# Fitting an antibody to a streptococcal hemagglutinin

Charged side chains are comfortable in water, and a binder that covers them must make up for the water it displaces. That was the problem at this site on a Streptococcus hemagglutinin, where aspartates, glutamates and lysines lie among hydrophobic residues on helices and loops.

Target sequence: MQEFFETDFGEQLKSSVRKTKRQYDGQTIYEVVDKSIPGLKKGDQLYLDGSHKDHIEVFDKRGKFKKVINLDGSVNDVKTKNALGRNI

Starting antibody Fv: VH: DVQLVESGGGLVQPGGSRKLSCAASGFTKKYITMHWVRQAPEKGLEWVAYISLFGNTKYYADTVKGRFTISRDNPKNTLFLQMTSLRSEDTAMYYCARYEFNKKVMAVILKVWGAGTTVTVSS VL: DIQLTQSPASLAVSLGQRVTISCRASESVSYDDIDYLQWYQQKPGQPPKLLIYAASHLESGVPARFSGSGSGTDFSLNIHPVEEDDIAMYFCQQTLKSKLTFGGGTKLEIK

Here is the predicted structure of the unmutated complex.
Amino acid sequence: MQEFFETDFGEQLKSSVRKTKRQYDGQTIYEVVDKSIPGLKKGDQLYLDGSHKDHIEVFDKRGKFKKVINLDGSVNDVKTKNALGRNI
Amino acid sequence: DVQLVESGGGLVQPGGSRKLSCAASGFTKKYITMHWVRQAPEKGLEWVAYISLFGNTKYYADTVKGRFTISRDNPKNTLFLQMTSLRSEDTAMYYCARYEFNKKVMAVILKVWGAGTTVTVSS
Amino acid sequence: DIQLTQSPASLAVSLGQRVTISCRASESVSYDDIDYLQWYQQKPGQPPKLLIYAASHLESGVPARFSGSGSGTDFSLNIHPVEEDDIAMYFCQQTLKSKLTFGGGTKLEIK
């Protein structure tokens, strides 16, 4: 996450999230705290993929899977499709 | 000023190989996202390849899959396209283009383009 | 893969007229209320230049006579009034899928 927050997308996301005490697959869950970024809602939960650290997984405030985002901010359509129906 | 400079083009025989380079300079971010896009003479634009910011994920157009390999050298901010088994259909201007995040719409956009380098595959 | 079909393939108009270029996607390029469709201008011997992003957002420095509209699968680029500087190829492009695709292009000429 530190290295990601130094990228263009990562810097812009950092101001809109807070670190939580929860983890998933050994990765810290961050919570979206404002509406600055369209497509992310306050209460949405996200974490950096622990296997390859090349994408962000996004869940709603209830833990229902929403989407996978590449580290540049684009939606990863392939991984999003493969992850439909997941919950945290 | 952000600049992208492609190099490594030229004339090559069918079945031959070429390695293209894209050098990025003048940017303020530690890591940038780049794509390869090509344009055959008098034809439209065709996306060729993508590599993730840290090099762990790569995507290719079906027309080049198995023949082309994208790679990057992040310390040098350089993108590469290794082309093998070249065909006449691969004759094109090859561009690198920079993906930029636009937070107004949560989208990434190919905004900055290089001038391109020409690959000609001819017998 | 999302195929983008542009029409017309070419057109010639008089200075000051209105031009509308159509882009139709084989499946929706919308996700989460965002249309992932861009318009580019390409003049001879130059790389493409971004005009419109996210269907309707004008890129900084692009003249207000360019505009974009549409959603889902049907999109349009509008140029009014057409000026001599607008002689170019125009391409739509989607970024919803990781495999990016471009429309076939539209050649604009002044008669």

Binding was never measured: every structure and outcome here was a computed prediction. A script chose the mutations, applying each step to the template, the best design so far. HC and LC mark the antibody's heavy and light chains, and numbering is sequential along each chain.

## 1. HC Tyr31 to His

In a word, the prediction for HC Tyr31 to His was "better". Tyrosine had hydrogen bonded to target Glu3 and rested against Thr7, whereas histidine kept no steady contact. HC Tyr59 gained a contact with target Val78, but others disappeared, leaving no clear explanation. The mutant became the template.

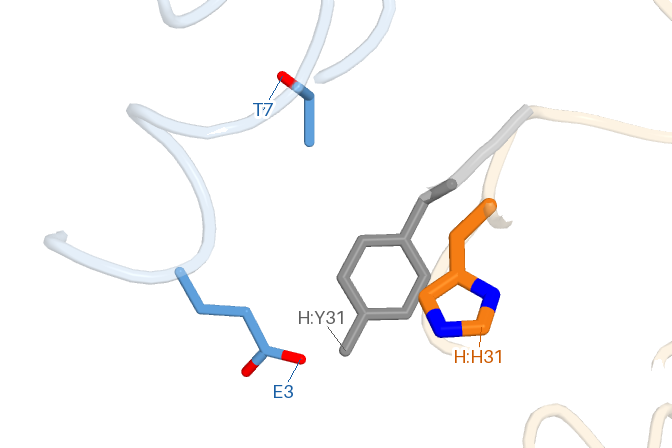
HC Tyr31 to His near target Glu3 and Thr7, with the old side chain gray, the new one orange and target residues blue. Here and below, any dashes link polar atoms that lie close in one sampled model; the description keeps to bonds found in a majority of the models.

## 2. HC Val108 to Ala

With HC Val108 to Ala, the antibody was expected to bind less tightly. Valine, in CDR-H3, had leaned on target Asp72, while alanine touched Ser74 instead. The smaller side chain probably covered this loop less well, and valine stayed.

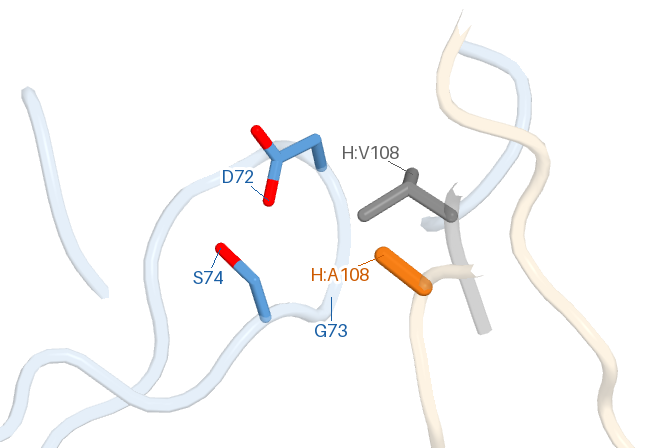
HC Val108 to Ala beside target Asp72, Gly73 and Ser74.

## 3. HC Thr57 to Ala

HC Thr57 was changed to Ala, and a large predicted impairment followed. This CDR-H2 threonine had hydrogen bonded to target Asp54 through both backbone and side chain. Losing the hydroxyl may have mattered, but the mutant could not be placed reliably on the target. It was dropped.

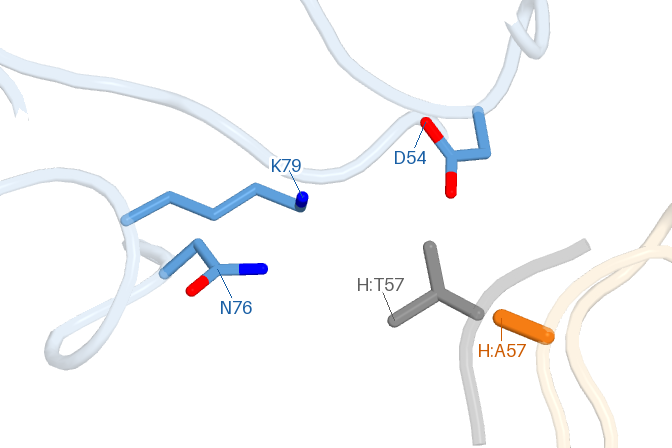
HC Thr57 to Ala, with target Asp54, Asn76 and Lys79.

## 4. HC Leu53 to Ile

As long as it carried HC Leu53 to Ile, the antibody was predicted to outbind the template. Isoleucine kept leucine's contacts with target Thr7 and Leu71 and also reached Asp72. Branching nearer the backbone apparently suited this surface, and the mutation was kept.

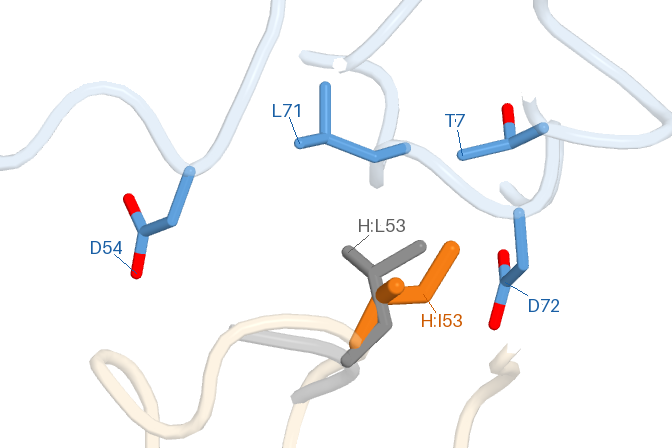
HC Leu53 to Ile among target Thr7, Asp54, Leu71 and Asp72.

## 5. LC Tyr31 to Leu

The LC Tyr31 to Leu mutant was modelled as binding more avidly than the template. The CDR-L1 tyrosine had lain against target Val75, which leucine only grazed, and LC Asp32 lost a hydrogen bond to the backbone of target Gly39. These losses did not explain the gain. Leucine was carried forward.

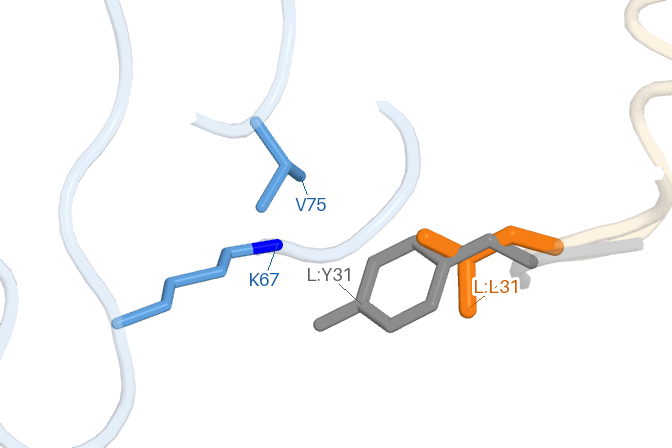
LC Tyr31 to Leu near target Lys67 and Val75.

## 6. HC Val108 to Gln

The computed verdict on HC Val108 to Gln was "far worse". Glutamine stayed against target Asp72 and even added a hydrogen bond to its backbone. Perhaps that bond could not repay the cost of confining a flexible, polar side chain. The template stood.

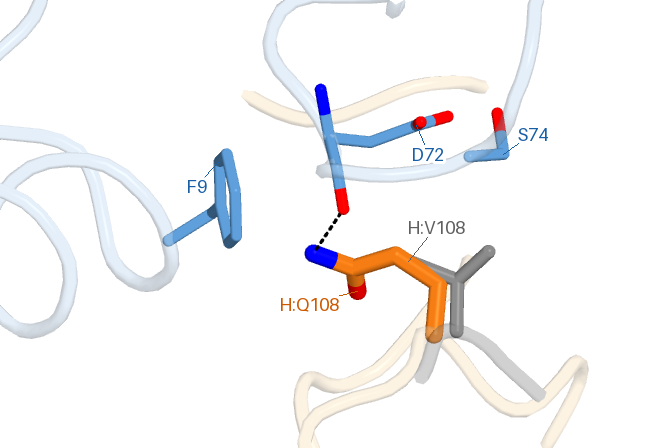
HC Val108 to Gln with target Phe9, Asp72 and Ser74.

## 7. HC Tyr59 to Thr

With HC Tyr59 to Thr, weaker binding was expected. Tyrosine had hydrogen bonded to target Asn76 and nestled against Val78, and threonine seemed too short for either job. Nearby HC Tyr50, Ser52 and Asn56 also lost hydrogen bonds to the target. Tyrosine was retained.

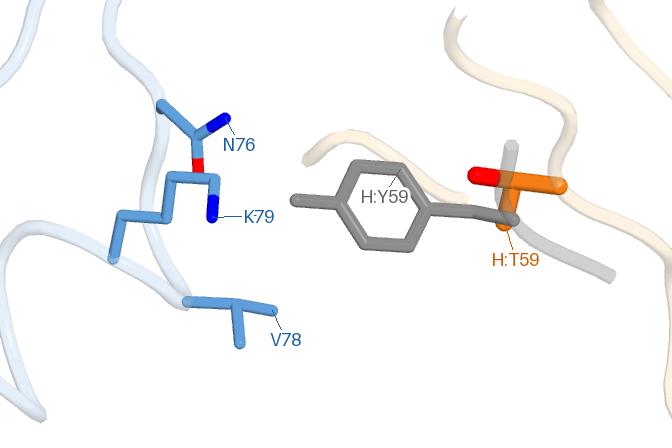
HC Tyr59 to Thr near target Asn76, Val78 and Lys79.

## 8. LC Leu96 to Glu

LC Leu96 became Glu, with essentially no net effect on predicted binding. Leucine had only brushed target Val75, and glutamate found no lasting partner, suggesting that this CDR-L3 position contributed little. The template was unchanged.

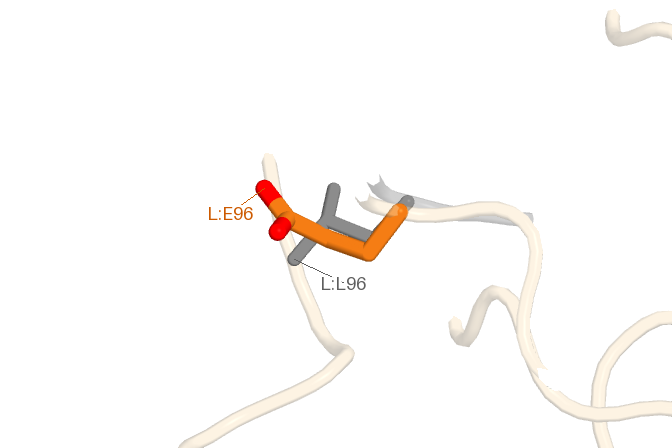
A close-up of LC Leu96 to Glu.

## 9. LC Ser98 to Arg

Carrying LC Ser98 to Arg, the antibody was predicted to fall far short of the template. Serine had held target Asp77 through backbone and side-chain hydrogen bonds. Arginine, despite its complementary charge, gave these up and lay against target Val78, perhaps because it was too bulky for serine's place. Serine stayed.

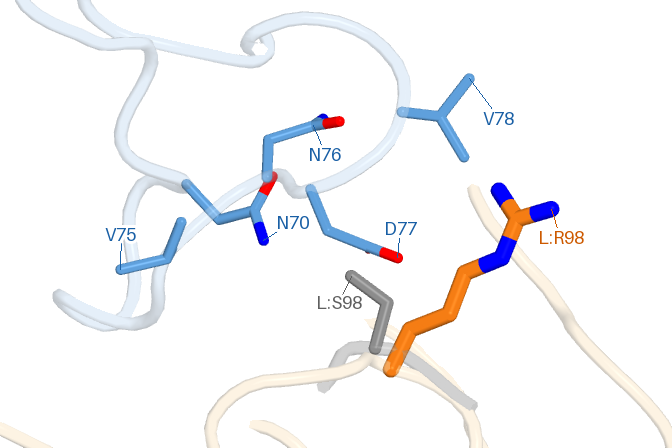
LC Ser98 to Arg with target Asn70, Val75, Asn76, Asp77 and Val78.

## 10. HC Val108 to Glu

The HC Val108 to Glu mutant was expected to bind much less avidly than the template. Where valine had offered target Asp72 a nonpolar surface, glutamate brought another negative charge. Repulsion probably added to the cost of a polar group here, and the mutation was discarded.

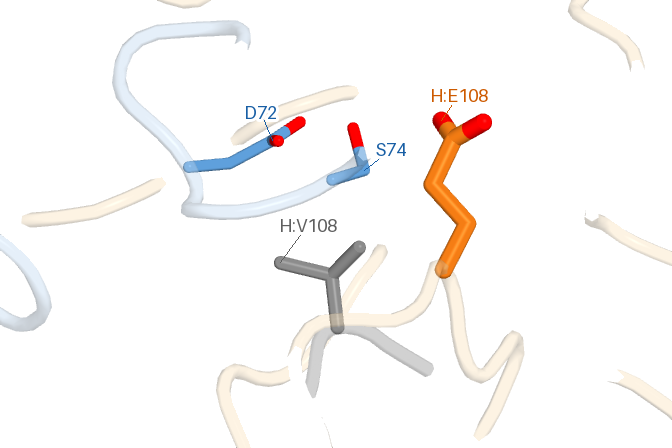
HC Val108 to Glu beside target Asp72 and Ser74.

## 11. HC Gly55 to Ser

"Much worse" summed up the prediction for HC Gly55 to Ser. Glycine had skimmed target Asp54, while serine made no stable contact, and hydrogen bonds from HC Tyr50 and Ser52 to target Asn70 and Asp54 vanished. CDR-H2 may have needed a backbone shape that glycine adopts easily. Glycine remained.

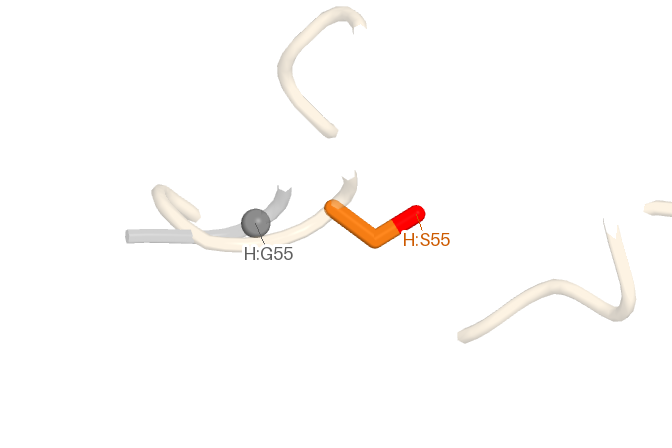
A close-up of HC Gly55 to Ser.

## 12. LC Leu31 to Phe

With LC Leu31 to Phe, the modelled binding loosened. The ring restored fuller contact with target Val75, so lost contact was not the explanation. Leucine, which stayed, had now outperformed both aromatic residues at this position.

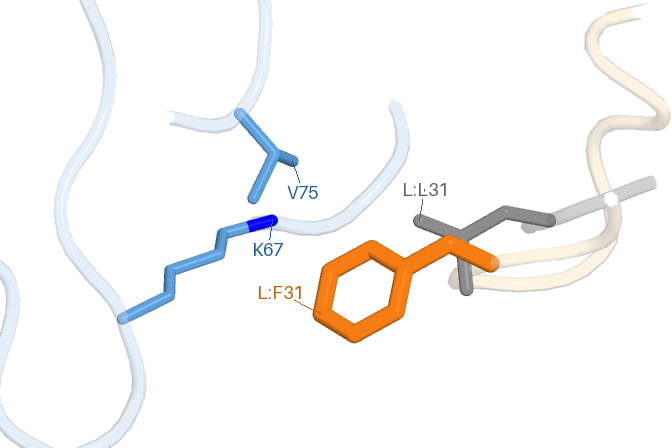
LC Leu31 to Phe near target Lys67 and Val75.

## 13. HC Val108 to Thr

Changing HC Val108 to Thr impaired predicted binding. Threonine is about valine's size but swaps a methyl for a hydroxyl. It hydrogen bonded to the target backbone at Asp72 and Ser74 and shifted its packing from Asp72 to Ser74. Polar bonds again seemed a poor trade for valine's fit, and the mutant was set aside.

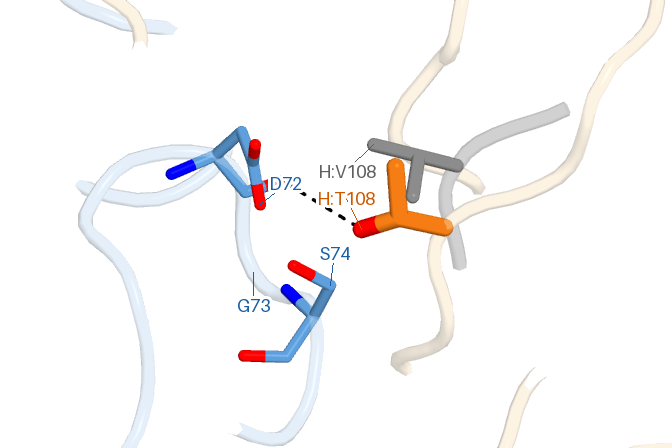
HC Val108 to Thr beside target Asp72, Gly73 and Ser74.

## 14. HC Phe101 to Asn

With HC Phe101 to Asn included, the antibody was predicted to trail the template badly. The CDR-H3 ring had spanned target Asp8, Phe9 and Gln12, whereas asparagine offered only a hydrogen bond to Gln12. This helix apparently called for a broad nonpolar partner. Phenylalanine was kept.

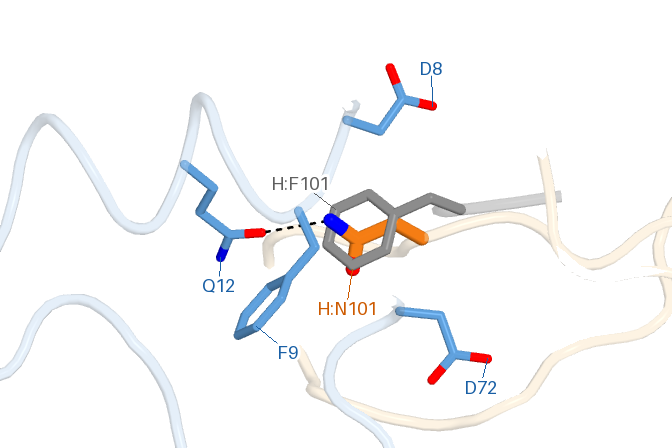
HC Phe101 to Asn with target Asp8, Phe9, Gln12 and Asp72.

## 15. HC Tyr99 to Arg

The HC Tyr99 to Arg mutant was computed to bind far less avidly than the template. Tyrosine had hardly reached target Asp72; arginine formed a salt bridge with it and a hydrogen bond to Ser74. However, HC Lys30 lost salt bridges to target Asp8 and Glu11, with HC Lys29 picking up only Glu11. Accommodating arginine may have cost more than its bonds returned, and tyrosine stayed.

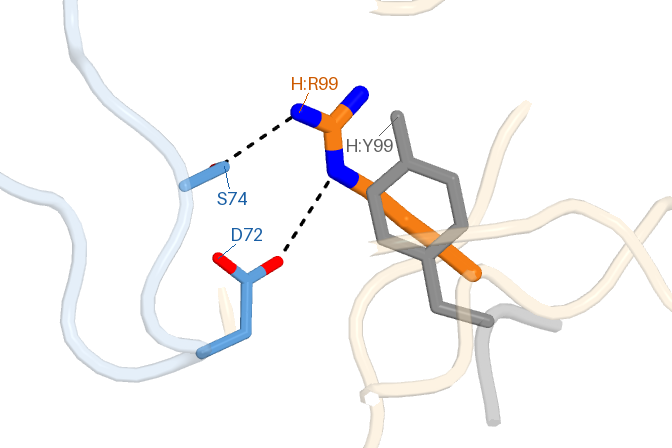
HC Tyr99 to Arg beside target Asp72 and Ser74.

## 16. HC Phe54 to Lys, Asn56 to Ser and Met106 to Tyr

For HC Phe54 to Lys, Asn56 to Ser and Met106 to Tyr together, the one-word prediction was "better". Phenylalanine had rested on target Glu3 and Leu71. Lysine instead formed a salt bridge with Glu3 and hydrogen bonded to the backbone of target Lys53.

Serine gave up asparagine's bond to the backbone of target His52 but bonded to Asp54. That aspartate now also engaged the backbone of HC residues 54 to 56, while HC Thr57 left it for target Lys79. In CDR-H3, tyrosine kept methionine's contacts with target Gln12 and Pro38 and added Ile37.

Charge pairing, backbone bonding and wider packing could each have helped, but no mutation was tested alone. All three entered the template.

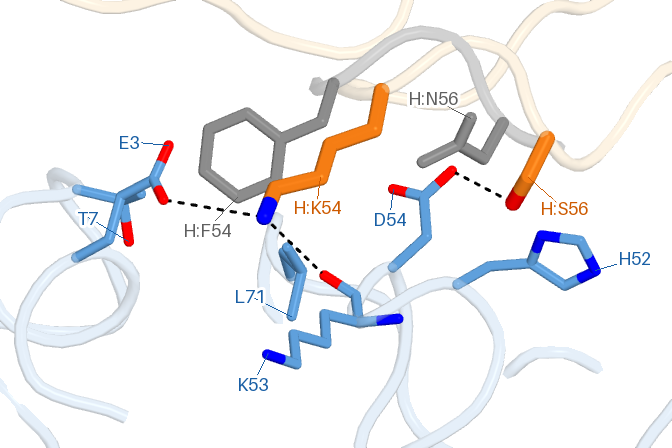
HC Phe54 to Lys and Asn56 to Ser among target Glu3, Thr7, His52, Lys53, Asp54 and Leu71.

## 17. HC Thr57 to Asp, HC Val108 to Pro and LC Lys97 to Arg

With HC Thr57 to Asp, HC Val108 to Pro and LC Lys97 to Arg, the antibody was expected to bind less tightly. Aspartate turned threonine's contact with target Lys79 into a salt bridge and hydrogen bonded to His55 and Asn76. Proline extended valine's footprint from target Asp72 to Gly73 and Ser74, and arginine touched target Asp77 as lysine had. Meanwhile, HC Lys54 lost hold of target Lys53. No single mutation could be blamed, and none was kept.

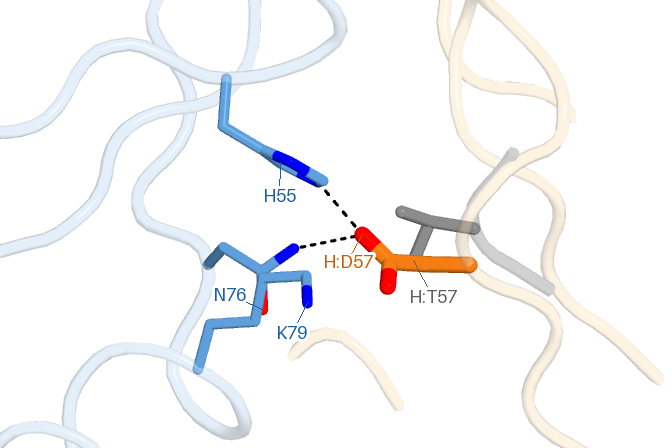
HC Thr57 to Asp near target His55, Asn76 and Lys79.

## What this target wants

The best design came from step 16 and was predicted to bind far better than the start. It carried HC His31, Ile53, Lys54, Ser56 and Tyr106, plus LC Leu31.

Final sequence: VH: DVQLVESGGGLVQPGGSRKLSCAASGFTKKHITMHWVRQAPEKGLEWVAYISIKGSTKYYADTVKGRFTISRDNPKNTLFLQMTSLRSEDTAMYYCARYEFNKKVYAVILKVWGAGTTVTVSS VL: DIQLTQSPASLAVSLGQRVTISCRASESVSLDDIDYLQWYQQKPGQPPKLLIYAASHLESGVPARFSGSGSGTDFSLNIHPVEEDDIAMYFCQQTLKSKLTFGGGTKLEIK

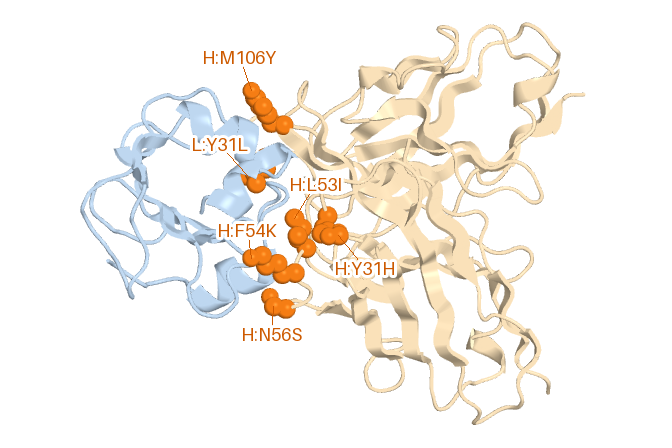
The final complex, with the target pale blue, the antibody pale orange and mutated side chains as orange spheres.

The predictions favored nonpolar side chains of particular shapes: an aromatic ring at HC 101 against the helix bearing target Phe9, and branched HC Ile53 and Val108 around target Asp72. At LC 31, they preferred leucine to a ring.

Target Asp54 and Asp77 were best met by backbone groups and small residues, namely HC Gly55, HC Ser56 and LC Ser98. Threonine beat alanine at HC 57, and HC Tyr59 supplied the reach to target Asn76 and Val78. In the best design, HC Lys30 and Lys54 paired with the target's acidic Asp8, Glu11 and Glu3.

The predictions argued against shrinking HC 59, 101 or 108, enlarging HC 55, making HC 108 polar, or placing arginine at HC 99 or LC 98. On this surface, an extra hydrogen bond or salt bridge was no guarantee of better predicted binding.